Scientist: The target is a Sel1 repeat family protein from Providencia: MIALSYPLNSIYKKYANKPSDPMAQFYLAEMYFEGKGVSKNYSRAIEWYIKSANQGYADAQLELGYLYYYGDVIKQDKDKASELFKKACLNGIEDYDELCAEWR

The starting design is a 91-residue minibinder: MEKELRARIRSLLFRARQLPGMEELIKALHKIMLLTYEMTPEQIRKAFDILKEIAEFLEKVERGELTPEEIEEKIREIREKVDELMAEVAQ

Here is the predicted structure of the unmutated complex.
Amino acid sequence: MIALSYPLNSIYKKYANKPSDPMAQFYLAEMYFEGKGVSKNYSRAIEWYIKSANQGYADAQLELGYLYYYGDVIKQDKDKASELFKKACLNGIEDYDELCAEWR
Amino acid sequence: MEKELRARIRSLLFRARQLPGMEELIKALHKIMLLTYEMTPEQIRKAFDILKEIAEFLEKVERGELTPEEIEEKIREIREKVDELMAEVAQ
Repeated sequence: MIALSYPLNSIYKKYANKPSDPMAQFYLAEMYFEGKGVSKNYSRAIEWYIKSANQGYADAQLELGYLYYYGDVIKQDKDKASELFKKACLNGIEDYDELCAEWR
Repeated sequence: MEKELRARIRSLLFRARQLPGMEELIKALHKIMLLTYEMTPEQIRKAFDILKEIAEFLEKVERGELTPEEIEEKIREIREKVDELMAEVAQ
């Protein structure tokens, strides 16, 4: 198993070299959001989440959904959050039954 | 308090995604993330305790201190704790 000694700068460069790949876009968003390997930057994080979500990457749709649902970083928009959660469920997180059930 | 809980969950999700075999742990974190508005202050504290356990577990995995069998067993234990908390929140 790979230890935490991996340099975060290497991880950032790995994803930055694939700027059109939706998984790479998602991880770039995560790195900017958390300030890992780069300085924290919510605006850049959101731009990368949007690019990834627009390509149908379910994890990006889910995370962007959380941001709109809770309004912690961007202005709350529960209708947009609901649309993103639905897209995430259609695009590959159906194994998350609790997330995708309409029990709420 | 809820905002801090969500920030901690996001940090743990980032760490877990860097490791193979963490799908069930990732699902458990999402279960908590989705229901933070529904939690009482006591339930939020229980969630933080679970997140602390997850953080300690991930540190051991990242350091190579656990066998694959120990990893699987710990993930099951954590999932059970999360499921118990989520059942309590649903009441």

How does it sit?

Colleague: Its first two helices lie against a mostly helical target surface rich in tyrosines and acidic residues. From helix 1, Arg6, Arg10 and Arg17 form salt bridges with the target. From helix 2, His30, Met33, Leu34, Thr36 and Tyr37 gather around the target's Tyr66 and Tyr70. All structures here are models, and the effects on binding are estimates that no experiment has tested.

Scientist: In helix 1, Arg17 rests against the target's Phe26 and Tyr27 and forms salt bridges with its Glu30 and Glu63. What does R17A do?

Colleague: Predicted binding is far weaker, and the binder cannot be placed reliably. Alanine probably lacks both the reach to cover the rings and the charge to pair with the glutamates.

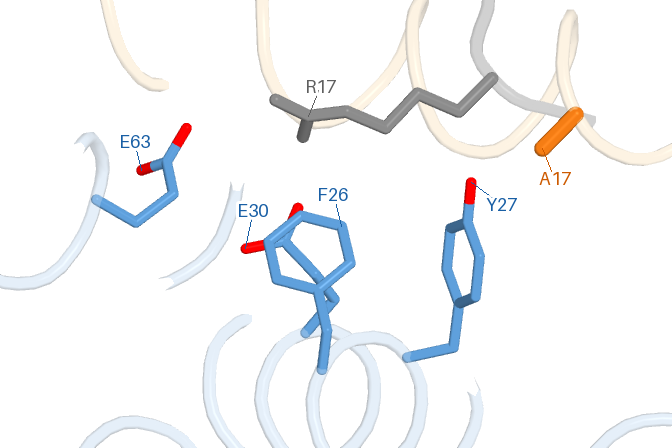
R17A beside the target's Phe26, Tyr27, Glu30 and Glu63, with the old side chain gray, the new one orange and target residues blue. Each close-up shows one of several predicted models, with close polar atoms joined by dashes; the text counts only contacts that most of the models share.

Scientist: Glu62, in helix 3, touches the target's Leu4. What about E62K?

Colleague: It is predicted to be neutral, so the starting design remains the baseline. Lys62 has no lasting contact with the target, which suggests the touch on Leu4 matters little.

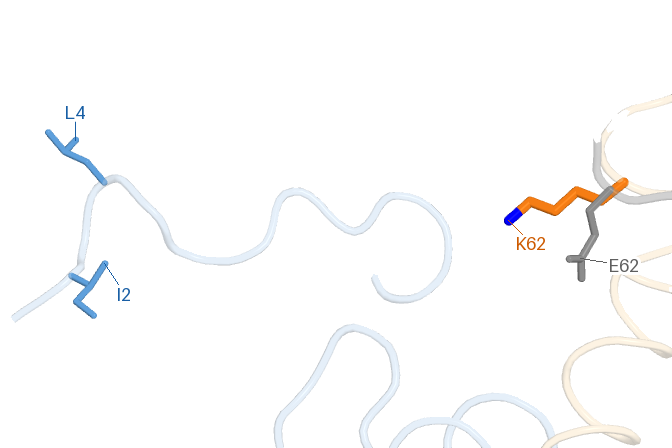
E62K with the target's Ile2 and Leu4.

Scientist: Arg6, in helix 1, lies against the target's Tyr70 and pairs with its Asp72. How does R6Y fare?

Colleague: That change is expected to hurt. Tyr6 meets the target's Tyr66 and Tyr70, and binder Lys3 takes up a salt bridge with Asp72, but these apparently cannot replace the arginine's charge pair. Binder His30 also loses its hydrogen bond to Tyr66.

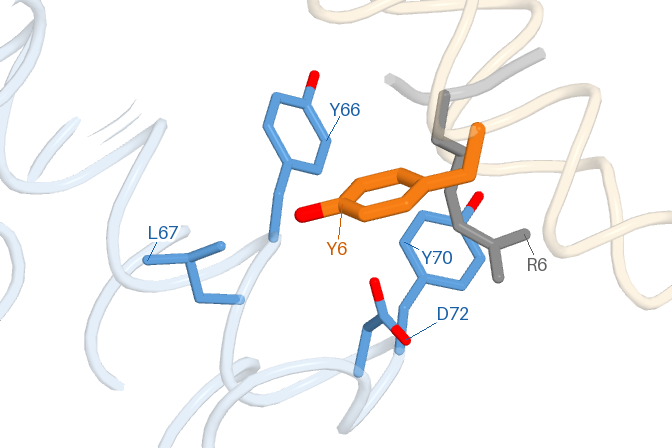
R6Y with the target's Tyr66, Leu67, Tyr70 and Asp72.

Scientist: Leu34, in helix 2, touches the target's Leu99, and its backbone hydrogen-bonds to the target's Tyr70. And L34Y?

Colleague: Predicted binding is stronger, and this design becomes the baseline. Tyr34 keeps both contacts, reaches the target's Tyr66 and Trp103, and hydrogen-bonds to its Glu102 and Trp103. The ring likely fills more of this patch while its hydroxyl finds polar partners that leucine cannot use. Elsewhere, binder Lys27 gains a salt bridge to the target's Asp95.

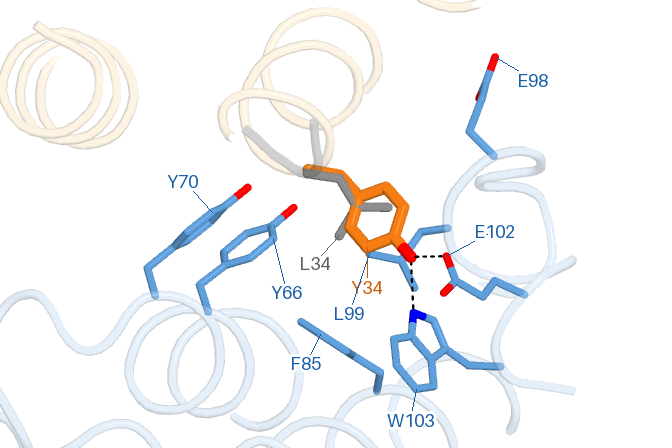
L34Y with the target's Tyr66, Tyr70, Phe85, Glu98, Leu99, Glu102 and Trp103.

Scientist: A turn away, Lys31 rests against the target's Glu98. What happens with K31D?

Colleague: Predicted binding is greatly reduced. No dependable arrangement of the complex emerges, plausibly because the new negative charge is repelled by Glu98 and its acidic neighbors.

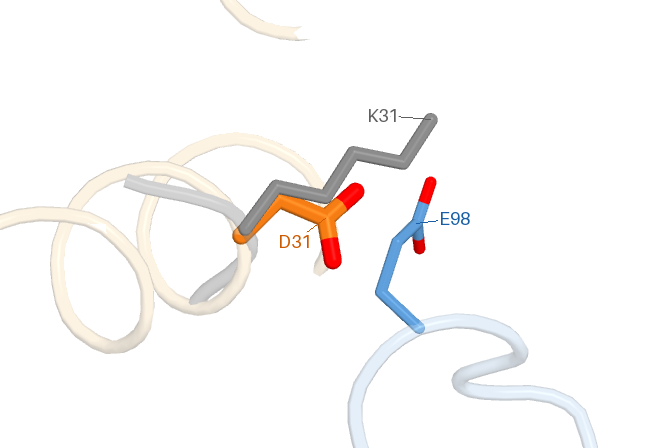
K31D, overlaid on the earlier design's pose, with the target's Glu98.

Scientist: Ile26, also in helix 2, only grazes the target's Tyr96. What of I26E?

Colleague: It is predicted to be deleterious. Glu26 makes no consistent contact with the target, and binder Phe14 loses a contact with the target's Leu8. These small differences do not clearly explain the result.

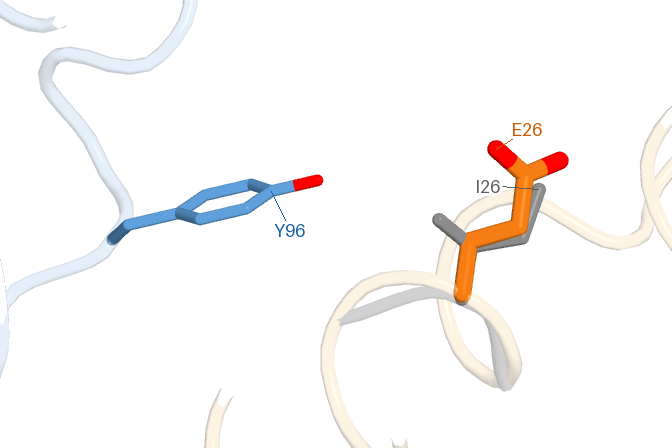
I26E with the target's Tyr96.

Scientist: Its neighbor Lys27 pairs with the target's Asp95 and leans on its Tyr96. What does K27P do?

Colleague: It is expected to hurt badly. Pro27 still touches Tyr96 but cannot form the salt bridge. Proline also lacks the backbone amide hydrogen that a helix uses, so distortion may add to the cost of the lost charge.

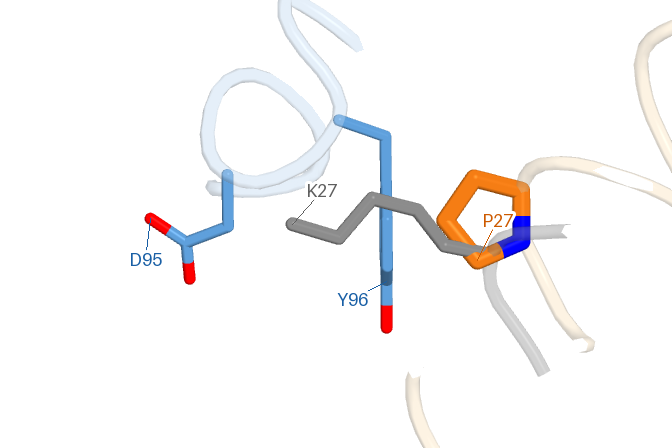
K27P with the target's Asp95 and Tyr96.

Scientist: Back at Arg6, which meets the target's Tyr70 and Asp72, how about R6Q?

Colleague: Predicted binding is much weaker. Gln6 stays against Tyr70, but the salt bridge goes, binder Lys3 leaves Asp72, and binder His30 switches hydrogen-bond partners. Polarity without positive charge seems insufficient here.

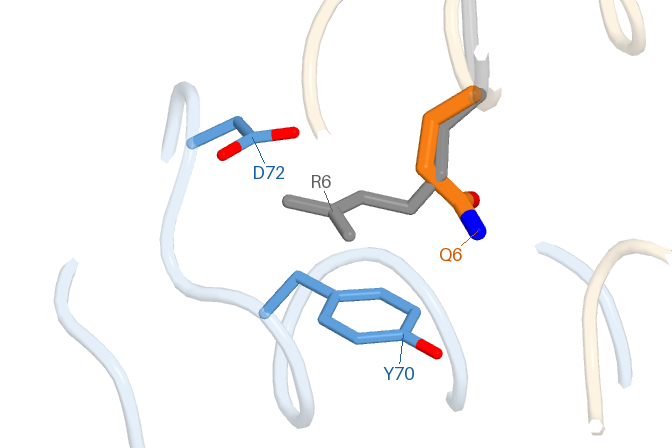
R6Q with the target's Tyr70 and Asp72.

Scientist: Tyr37, in helix 2, lies on the target's Tyr69 and Tyr70, hydrogen-bonding to its Gln76 and the Tyr70 backbone. What follows from Y37S?

Colleague: Predicted binding is improved, so the baseline now carries L34Y+Y37S. Ser37 keeps only a contact with Tyr70, so the contacts do not explain the gain. Perhaps a small side chain lets the helix settle more comfortably.

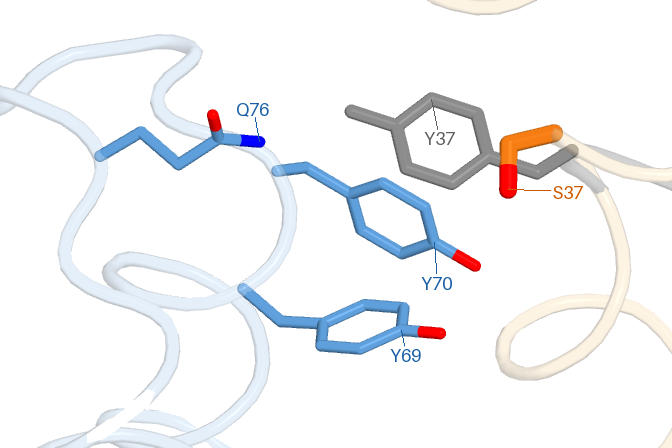
Y37S with the target's Tyr69, Tyr70 and Gln76.

Scientist: Binder Lys27 still meets the target's Asp95 and Tyr96. And K27E?

Colleague: This change is predicted to be strongly deleterious, and the model finds no convincing placement. Glutamate would put like charges where a salt bridge stood. Together with the proline result, that suggests the positive charge matters.

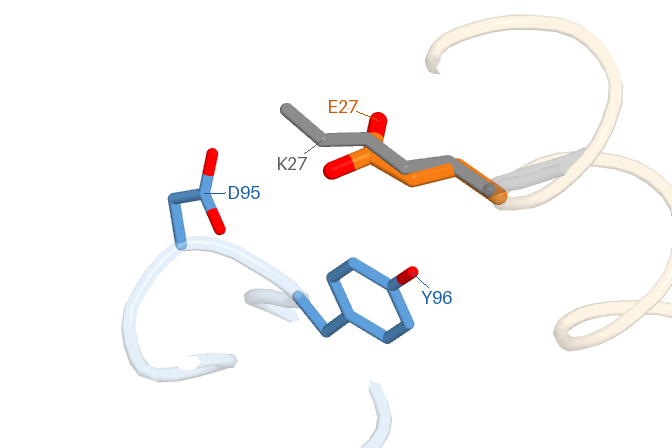
K27E, overlaid on the earlier design's pose, with the target's Asp95 and Tyr96.

Scientist: What if R6M replaces the arginine lying on the target's Tyr70 and paired with its Asp72?

Colleague: Predicted binding is sharply reduced. Met6 touches only Tyr70, while binder His30 loses the target's Tyr66 and binder Tyr34 loses its backbone bond to Tyr70. Tyrosine, glutamine and methionine all retain the Tyr70 contact, so the missing charge is the likely common cause.

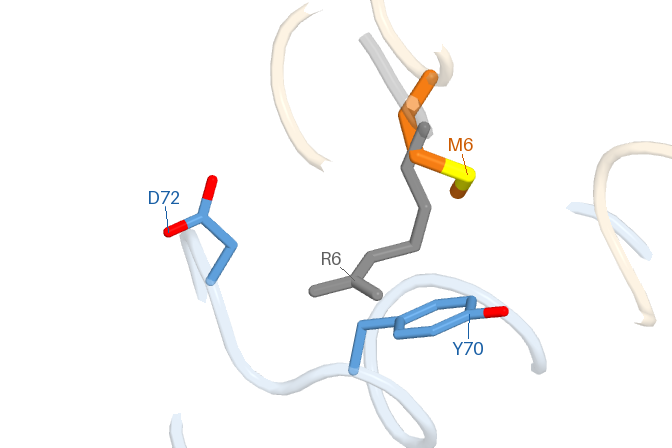
R6M with the target's Tyr70 and Asp72.

Scientist: Binder Arg17 spans the target's Phe26, Tyr27, Glu30 and Glu63. How does R17D compare with the baseline?

Colleague: It is expected to hurt greatly. As with alanine, the complex has no trustworthy geometry. Losing the long cation is probably enough, and aspartate may add repulsion from the glutamates.

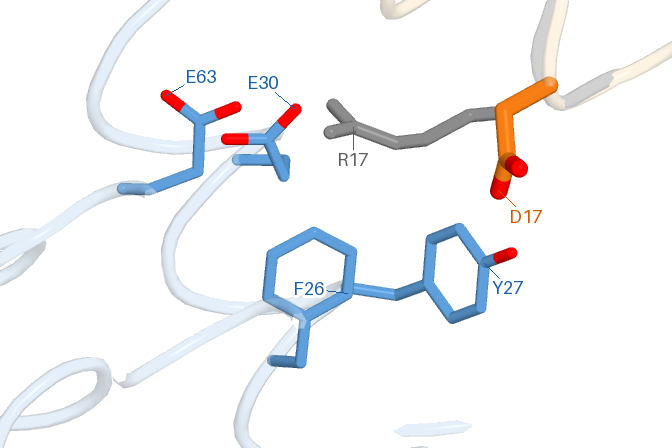
R17D, overlaid on the earlier design's pose, with the target's Phe26, Tyr27, Glu30 and Glu63.

Scientist: Thr36, in helix 2, hydrogen-bonds to the target's Tyr70. What about T36V?

Colleague: Predicted binding is weaker. Val36 bonds to Tyr70 through its backbone, and binder Asp83 comes near the target's like-charged Glu98. Valine resembles threonine in shape, so the absent hydroxyl is a plausible cause.

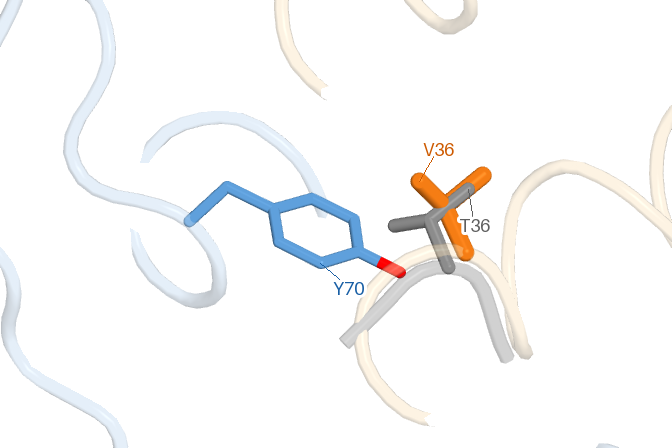
T36V with the target's Tyr70.

Scientist: Lys3, early in helix 1, touches the target's Asp72. What does K3D do?

Colleague: It is predicted to be deleterious. Asp3 just brushes Asp72, and binder Lys27 loses its salt bridge to the target's Asp95. Repulsion between Asp3 and Asp72 may loosen this end of the interface.

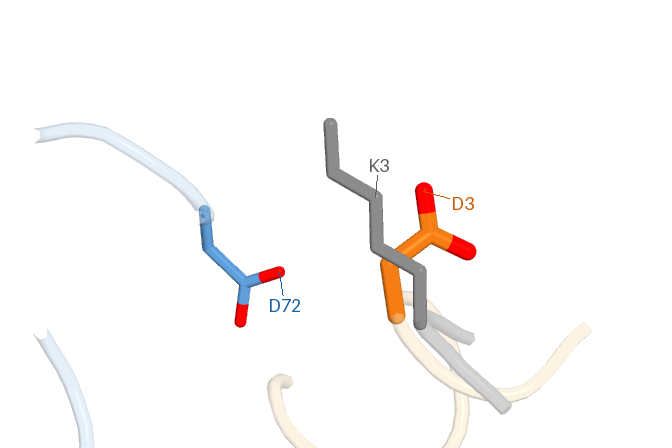
K3D with the target's Asp72.

Scientist: His30, in helix 2, nestles among the target's Leu62, Tyr66 and Tyr96 and hydrogen-bonds to Tyr66. And H30R?

Colleague: Predicted binding is far weaker. Arg30 gains a salt bridge to the target's Asp59 and keeps Leu62, but no longer lies against either tyrosine, bonding to Tyr66 only through its backbone. Binder Lys27 loses its salt bridge too. A compact ring seems to suit this site better than a long charged chain.

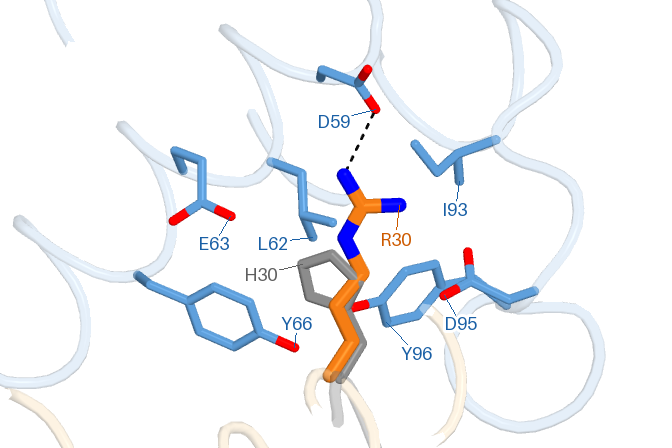
H30R with the target's Asp59, Leu62, Glu63, Tyr66, Ile93, Asp95 and Tyr96.

Scientist: Binder Ser37 sits against the target's Tyr70. How does S37I fare?

Colleague: It is expected to hurt considerably, so serine stays. Ile37 also touches Tyr70, and the contacts offer little explanation. Since serine outperforms both tyrosine and isoleucine, bulk may be unwelcome here.

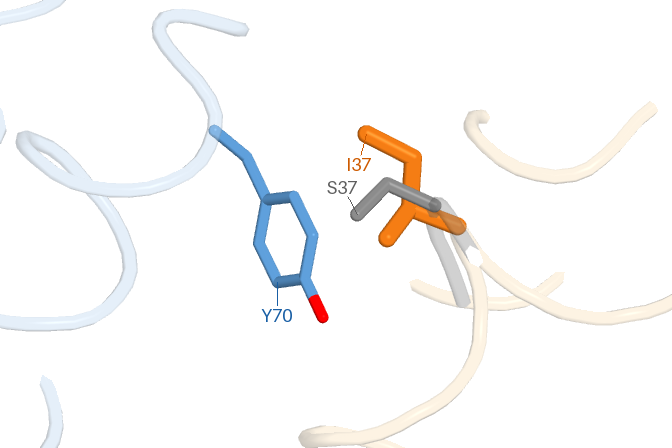
S37I with the target's Tyr70.

Scientist: Which design comes out best overall?

Colleague: L34Y+Y37S, with a confidently modeled interface and much stronger predicted binding than the start. Its sequence is: MEKELRARIRSLLFRARQLPGMEELIKALHKIMYLTSEMTPEQIRKAFDILKEIAEFLEKVERGELTPEEIEEKIREIREKVDELMAEVAQ

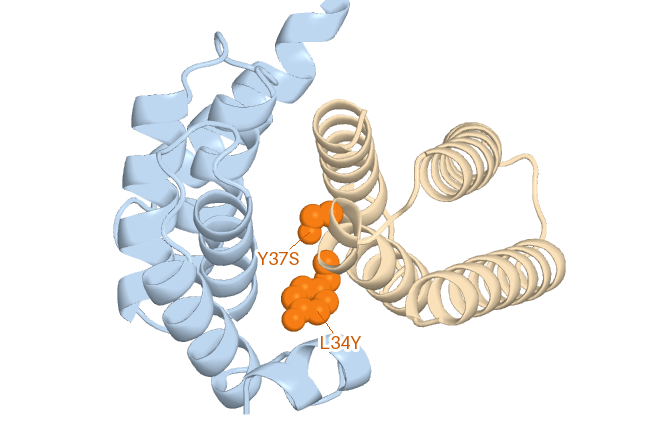
The whole final complex, with the target pale blue, the binder pale orange and the side chains changed by L34Y+Y37S as orange spheres.

Scientist: So what does this target want from a binder?

Colleague: The predictions favor positive side chains facing its acids: binder Arg6 at the target's Asp72, Arg17 at its Glu30 and Glu63, and Lys27 at its Asp95. Binder Arg10, Phe14 and Met33 also line the interface, though no change tests them. Around the target's aromatic residues, they favor a compact histidine at binder position 30, a tyrosine that both packs and hydrogen-bonds at 34, a hydroxyl-bearing threonine at 36 and a small serine at 37.

They disfavor acidic residues at binder positions 3, 17, 26, 27 and 31, uncharged replacements at 6 and 17, proline at 27 and bulk at 37. Nor is positive charge welcome everywhere: arginine at 30 gains a salt bridge but gives up aromatic packing, and predicted binding falls steeply.